The binder covered a largely helical surface on a DUF433 domain-containing protein from Chloroflexota. This surface combined exposed hydrophobic side chains with polar groups and an arginine-bearing loop, and the binder met it with its strands, loops and parts of its helices. All structures were modeled rather than measured, so every effect on binding should be read as a prediction.

Target sequence: MQEKIMIPMYTYHLLQKRAKEMHATPDSMAETIIRLQLGSTKYIEQRPTSAGLQAYLRGTRVAVRHVAAFIKAGRTAEEITREDLPHLPISAIYEAVAYYYDHQEEIEAEIDANTSDAVHEQLRNMLSVEQFAHLTGQMA

Starting binder sequence: PSNHELGLYVILDYDAERGEIEFDIIDARDGKMVSLDFNLDTRELFLRFALNEREPLGTFDSPVAAADWVFDNRAADFGPYAPELRADVRSRLQ

Predicted starting complex, target first:
Amino acid sequence: MQEKIMIPMYTYHLLQKRAKEMHATPDSMAETIIRLQLGSTKYIEQRPTSAGLQAYLRGTRVAVRHVAAFIKAGRTAEEITREDLPHLPISAIYEAVAYYYDHQEEIEAEIDANTSDAVHEQLRNMLSVEQFAHLTGQMA
Amino acid sequence: PSNHELGLYVILDYDAERGEIEFDIIDARDGKMVSLDFNLDTRELFLRFALNEREPLGTFDSPVAAADWVFDNRAADFGPYAPELRADVRSRLQ
């Protein structure tokens, strides 16, 4: 179900320009901007991976699932920032923790779904037969 | 106890842009995360701590050979459960 709002043409043109730069539609760009300004996290982004879109700390290779693993083991956000992931600000760690608690099923499924069989099937689809054989020790 | 009950995680993925197999090897209770990148074309292995800049470790005939070398030569980097983590890594490659 969708609702409509009215905006001036000059505002719409700004959306069009930005959407074109980002290879998006004006509607999707407006939703992104509004979510970022009104309630979206400062540090969390959805990033394409071989398993689909997954939550990451912007500008890093640190996923929310990495932070979640430390939290599940009993580490505090302060310990994570000081000792485990010392290049990240504590505010980013707290946002990742908040995201994890708001999306526990999603994040725990990411951790649990990374099994030998699931990973091999993904790689079979992405690698040549020769490359896959080298990975699994099956020489052609 | 299971590896997850011990706070041990191995996550295997593939970076198509770099042509690399990536392992994130985590001992969460001990605050350790080591990542290994193995390039399937060049056979070069890299190591990263806490997802920082990567360290080249040399070339290896296969991902299994590379992982075995790291666990044989860098076991202390994985914490006290290196044997359990090694077994998990090998299971992902077999």

Each mutant was made from the parent sequence, meaning the best binder up to that point, and compared with it. All mutations were in the binder.

## Mutant 1: Leu93Trp

Leu93, in the second helix, only grazed target His120, Leu135 and Thr136. With tryptophan there, predicted binding was weaker, and the parent sequence was kept. The complex could not be modeled reliably, so crowding by the large ring was only a possibility.

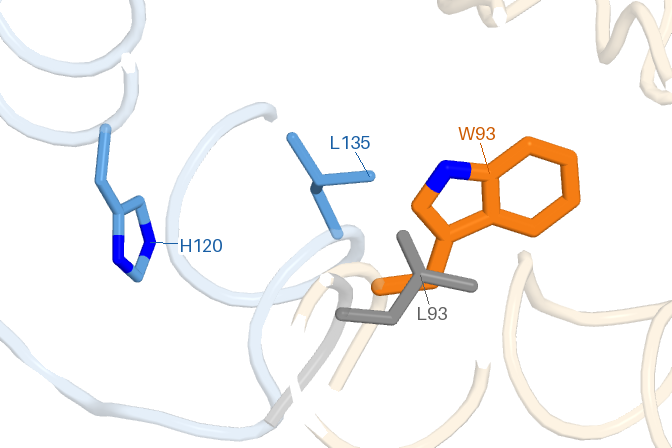
Leu93Trp near target His120 and Leu135, with the old side chain in gray, the new one in orange and target residues in blue. Only one of the repeated predictions is pictured each time, with dashes for its possible hydrogen bonds; some don't hold up in repeat predictions, and the text doesn't count them.

## Mutant 2: Ala28Ile

The loop residue Ala28 rested against target Phe70. Isoleucine weakened predicted binding and was dropped. No dependable pose emerged, though a branched side chain may have needed more room than the site offered.

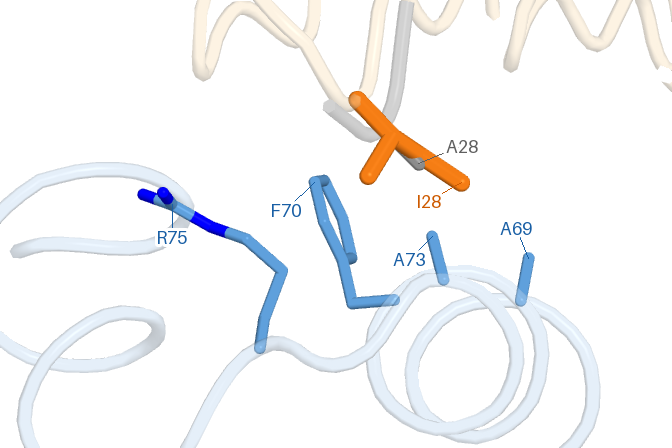
Ala28Ile beside target Ala69, Phe70, Ala73 and Arg75.

## Mutant 3: Ala28Tyr and Leu51Thr

Two loop residues changed: Ala28, against target Phe70, and Leu51, against target Val62. Predicted binding was weaker, and neither mutation was kept. The binder's placement was uncertain; added bulk at 28 or lost hydrophobic surface at 51 could have been responsible.

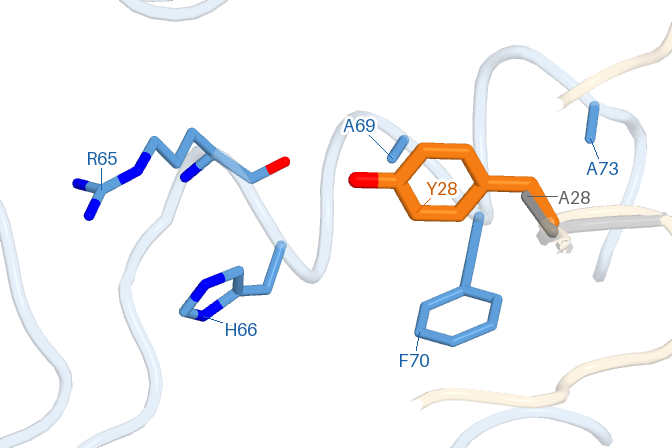
Ala28Tyr, overlaid on the parent's pose, with target His66, Ala69 and Phe70.

## Mutant 4: Arg29Asp

Arg29, in a loop, brushed target Ala73 and Arg75. Reversing its charge gave weaker predicted binding, so arginine stayed. An acid might seem suited to a nearby target arginine, and without a trustworthy pose the loss went unexplained.

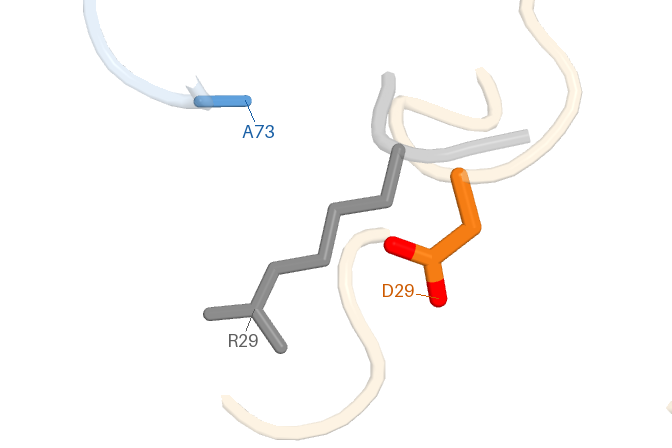
Arg29Asp near target Ala73.

## Mutant 5: Arg29Asp and Gly31Arg

The same reversal was paired with arginine in place of Gly31, a third-strand residue in marginal contact with target Phe70, Arg75 and Asp84. This pair was predicted to bind more weakly and was set aside. Its interface could not be assigned with confidence, and Arg29Asp alone might have accounted for the loss.

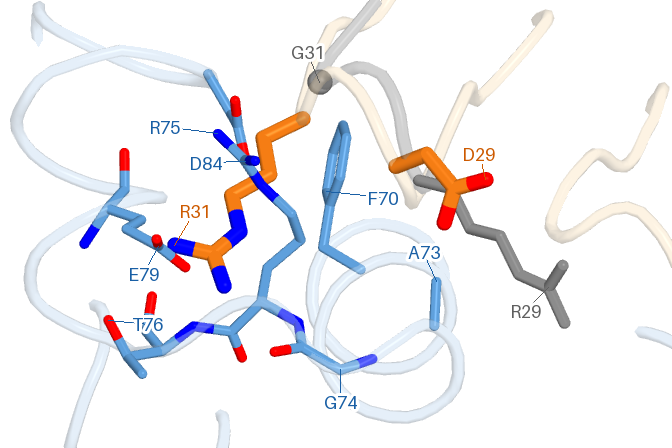
Arg29Asp and Gly31Arg, overlaid on the parent's pose, near target Phe70, Ala73, Arg75 and Asp84.

## Mutant 6: Ile11Phe

Ile11, in the first strand, lay against target Arg65 and Asn114. Phenylalanine made predicted binding far stronger, and this mutant became the parent sequence. The ring kept both contacts and also reached target His66 and Ile111. Its broad face probably filled space between target helices that isoleucine had left open.

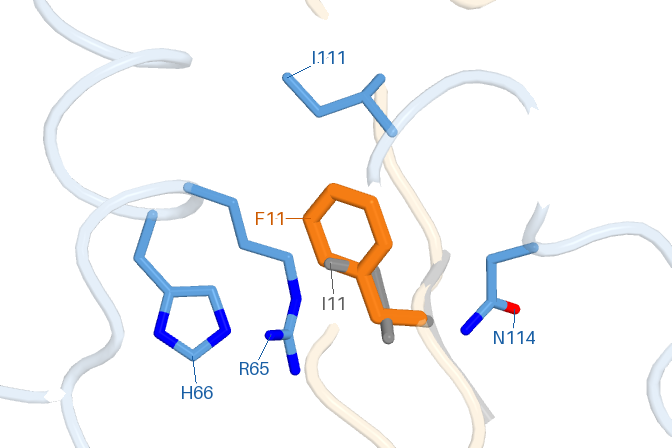
Ile11Phe among target Arg65, His66, Ile111 and Asn114.

## Mutant 7: Asp13Asn

Asp13, in the first strand, touched target Thr49 and hydrogen-bonded to the backbone and side chain of target Ser50. Predicted binding was about the same with asparagine, which was not adopted. The amide only skimmed target Ser50, Arg65 and Asn114, suggesting that the lost bonds had contributed little, as is common where water competes for them.

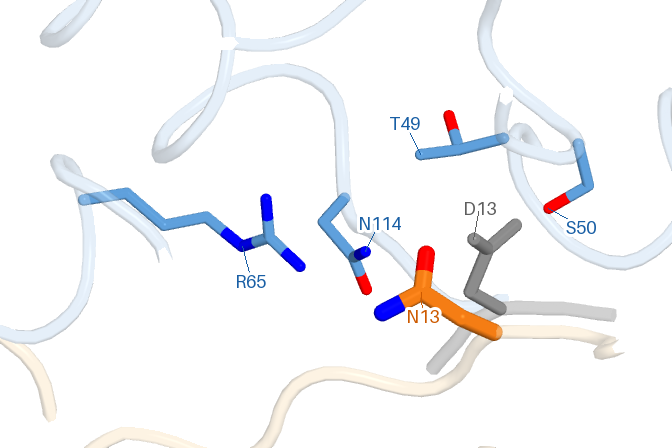
Asp13Asn with target Thr49, Ser50, Arg65 and Asn114.

## Mutant 8: Ile21Tyr and Glu22Asp

In the second strand, Ile21 contacted target Leu135, and Glu22 formed a salt bridge with target Arg61. The mutations left predicted binding essentially unchanged, and the parent sequence stood. Tyr21 additionally reached target Val119 and Leu123, while Asp22 preserved the bridge. The wider contact brought no evident gain, although opposing effects could have cancelled.

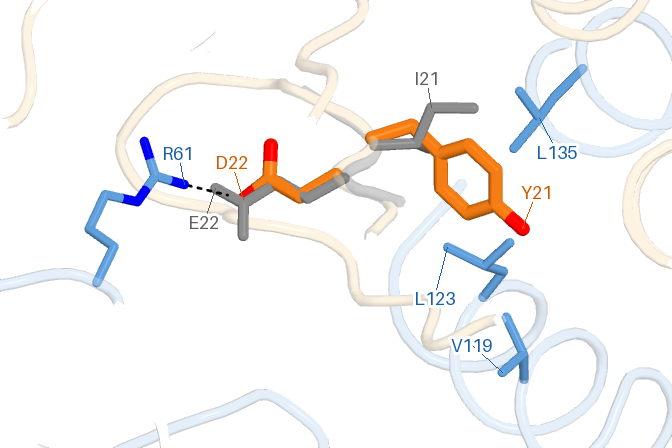
Ile21Tyr and Glu22Asp, with the parent overlaid on the new pose, beside target Arg61, Val119, Leu123 and Leu135.

## Mutant 9: Pro63Ala and Arg92Tyr

Pro63, in the first helix, sat against target Leu135; Arg92, in the second, hydrogen-bonded to target Asn114 and, through its backbone, His120. Predicted binding was stronger, and both mutations entered the parent sequence.

Tyr92 retained those bonds while lying across target Asn114, Thr115, Ser116 and Val119. Ala63 still touched Leu135 and gained a backbone hydrogen bond with target His134, plausibly because alanine has the amide hydrogen that proline lacks. Binder Leu40 and Asp41 gained contacts too. Either mutation, or both, could have supplied the benefit.

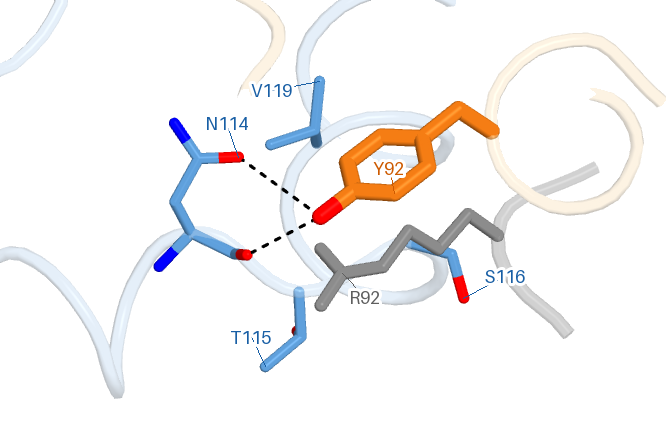
Arg92Tyr against target Asn114, Thr115, Ser116 and Val119.

## Mutant 10: Ser62His

The loop residue Ser62 made glancing contact with the target from Ala133 to Gly137. Histidine made little difference to predicted binding and was not retained. It settled against target His134 and Gly137, but binder Asn52 lost a hydrogen bond to target Gly59, perhaps offsetting any gain.

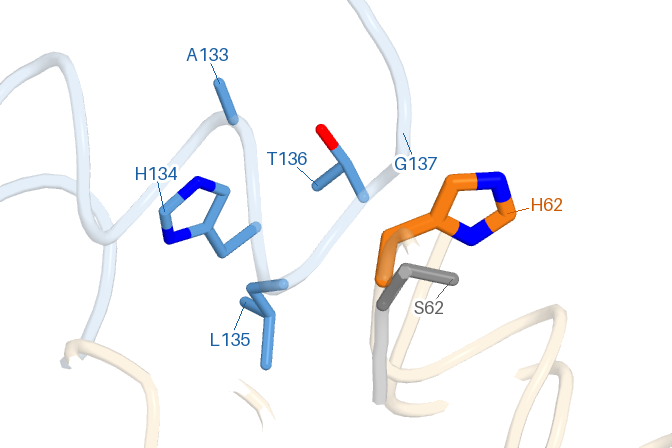
Ser62His beside the target segment from Ala133 to Gly137.

## Mutant 11: Ala28Leu and Ala50Glu

Ala28 adjoined target Phe70, while Ala50, in another loop, lightly touched target Val62 and His87. Far weaker predicted binding ruled out this pair. Leu28 contacted target Ala69, Phe70 and Ala73, and Glu50 met His87, so the contacts alone did not explain the loss. Bulk at 28 fitted the earlier results, but the new charge may also have been costly.

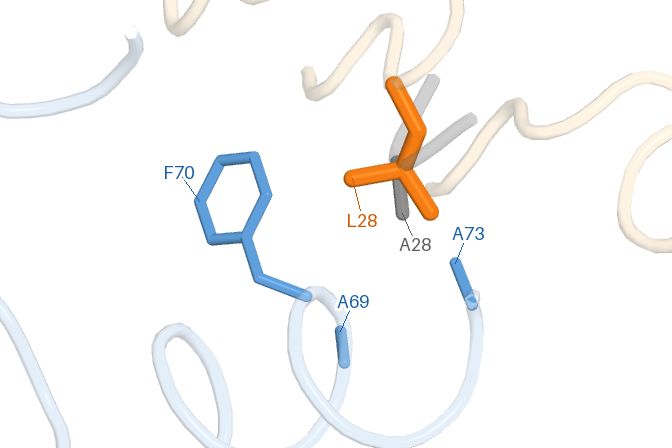
Ala28Leu with target Ala69, Phe70 and Ala73.

## Mutant 12: Phe11Ser and Gly31Tyr

Phe11 nestled among target Arg65, His66, Ile111 and Asn114, whereas Gly31 scarcely reached the target. Predicted binding became far weaker, and both mutations were discarded. Ser11 hydrogen-bonded to Arg65 but gave up His66 and Ile111; Tyr31 engaged target Arg75, Glu83 and Asp84. Binder Asp24 also lost its hydrogen bond to target His66. Given the effect of Ile11Phe, removing the ring was the likelier cause, though it was not tested alone.

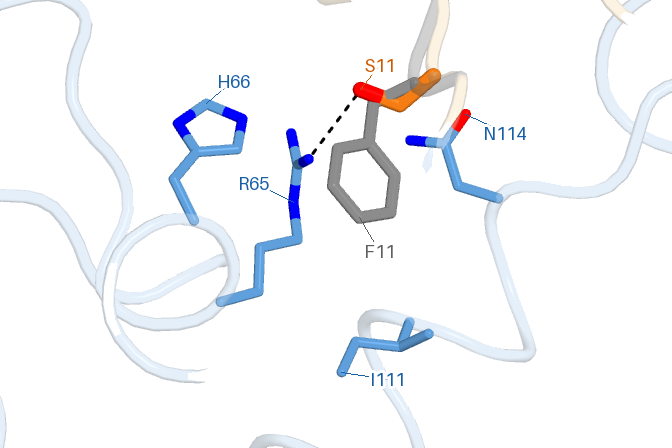
Phe11Ser among target Arg65, His66, Ile111 and Asn114.

## Mutant 13: Arg48Val and Phe49Ser

In the fourth strand, Arg48 pressed against target Arg61, bringing like charges together, and Phe49 had no persistent target contact. The mutant showed stronger predicted binding and became the parent sequence.

Val48 still touched target Arg61, which Ser49 only grazed. That arginine exchanged a salt bridge with binder Glu22 for one with Asp24, gained contacts with binder Ser35 and the Leu36 backbone, and no longer lay near binder Arg18. Relief of charge repulsion was a likely reason, although a contribution from Phe49Ser could not be excluded.

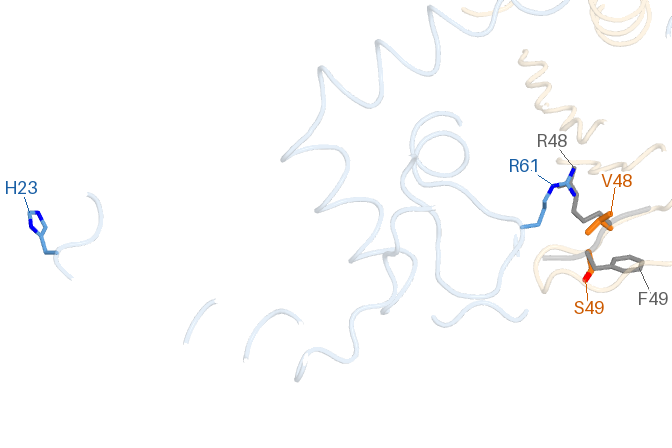
Arg48Val and Phe49Ser with target His23 and Arg61.

## Mutant 14: Asp13Leu

Asp13 still touched target Thr49 and hydrogen-bonded to target Ser50. With leucine, predicted binding hardly moved, so aspartate remained. Leu13 kept the Thr49 contact and the binder's Tyr14 backbone bonded to Ser50, while binder Tyr92 lost a bond to target Asn114. As with asparagine, the carboxylate appeared dispensable.

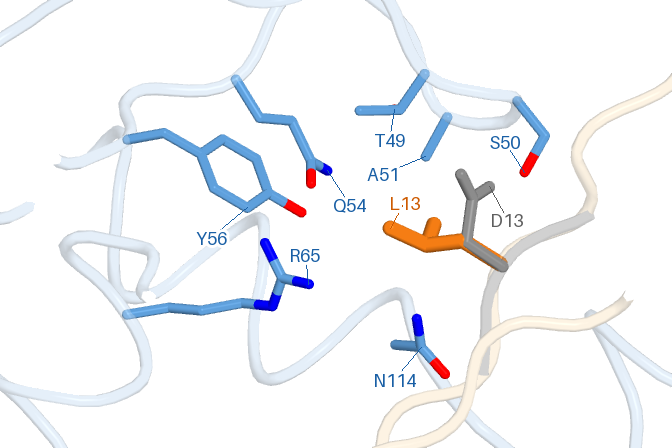
Asp13Leu near target Thr49, Ser50, Arg65 and Asn114.

## Mutant 15: Ala50Thr

Ala50 now shared a backbone hydrogen bond with target Arg61. Threonine gave similar predicted binding and was not carried forward. It kept that bond, touched target Val62 and Leu85, and bonded to the backbone of target Pro86. These additions may only have repaid the cost of removing water from its hydroxyl.

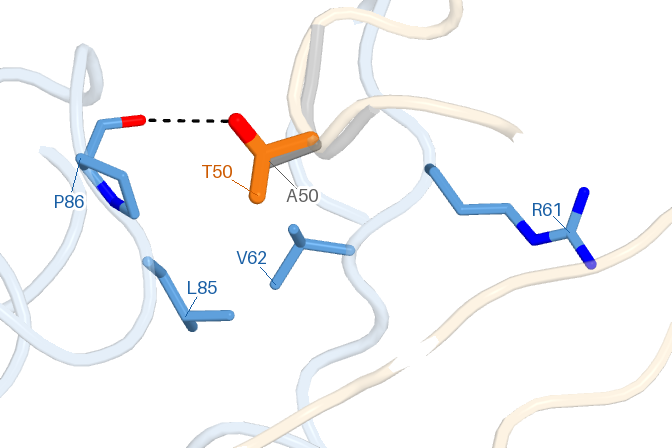
Ala50Thr with target Arg61, Val62, Leu85 and Pro86.

## Mutant 16: Tyr9Phe and Ala28Trp

Tyr9, in the first strand, lay on target Ala69 and Ile111, and Ala28 on target Ala69 and Phe70. Predicted binding was far weaker, leaving the parent sequence in place. Phe9 kept both contacts, but Trp28 only brushed target Phe70, Ala73 and Arg75. Tryptophan probably could not fit where alanine had, though the missing tyrosine hydroxyl may also have mattered.

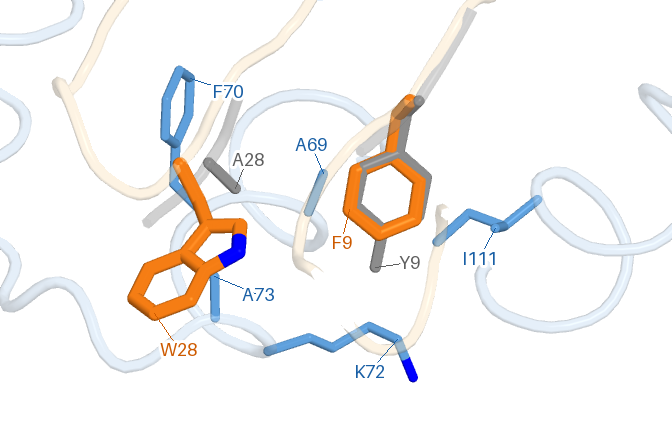
Tyr9Phe and Ala28Trp with target Ala69, Phe70, Ala73 and Ile111.

## What the predictions favored

The best design was mutant 13, carrying Ile11Phe, Arg48Val, Phe49Ser, Pro63Ala and Arg92Tyr. Its predicted binding was far stronger than that of the starting binder, and its interface was modeled with confidence.

Final binder sequence: PSNHELGLYVFLDYDAERGEIEFDIIDARDGKMVSLDFNLDTRELFLVSALNEREPLGTFDSAVAAADWVFDNRAADFGPYAPELRADVRSYLQ

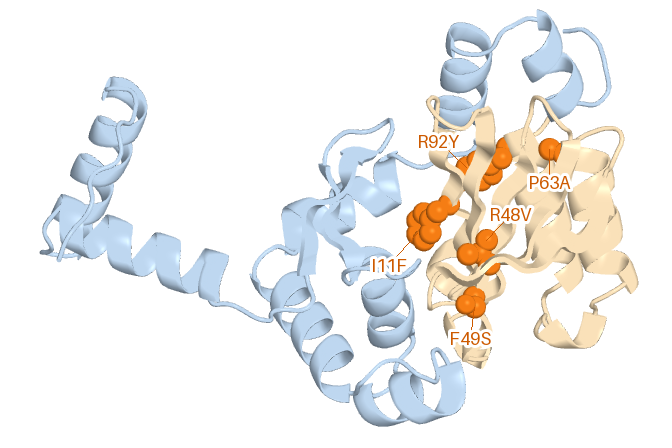
The final complex, with the target in pale blue, the binder in pale orange and side chains that differ from the start as orange spheres.

The clearest preference was for phenylalanine at binder position 11, spanning target Arg65, His66, Ile111 and Asn114. Around target Arg61, the predictions favored an uncharged Val48, tested together with Ser49, while binder Asp24 and Asp37 supplied salt bridges. They also favored, as a pair, alanine at 63, with its backbone free to bond, and tyrosine at 92, combining hydrogen bonds with aromatic packing. Binder Tyr9, Tyr14, Ile21, Ile26 and Leu40 covered hydrophobic target surface, although their individual importance was not isolated.

Positions 13, 50 and 62 accepted the single mutations tried without benefit, so extra contacts were no guarantee of stronger predicted binding. The predictions favored keeping alanine at 28, where every mutant with a larger residue fared worse, and avoiding tryptophan at 93, aspartate at 29 and, less certainly, a small polar residue at 11 or positive charge beside target Arg61.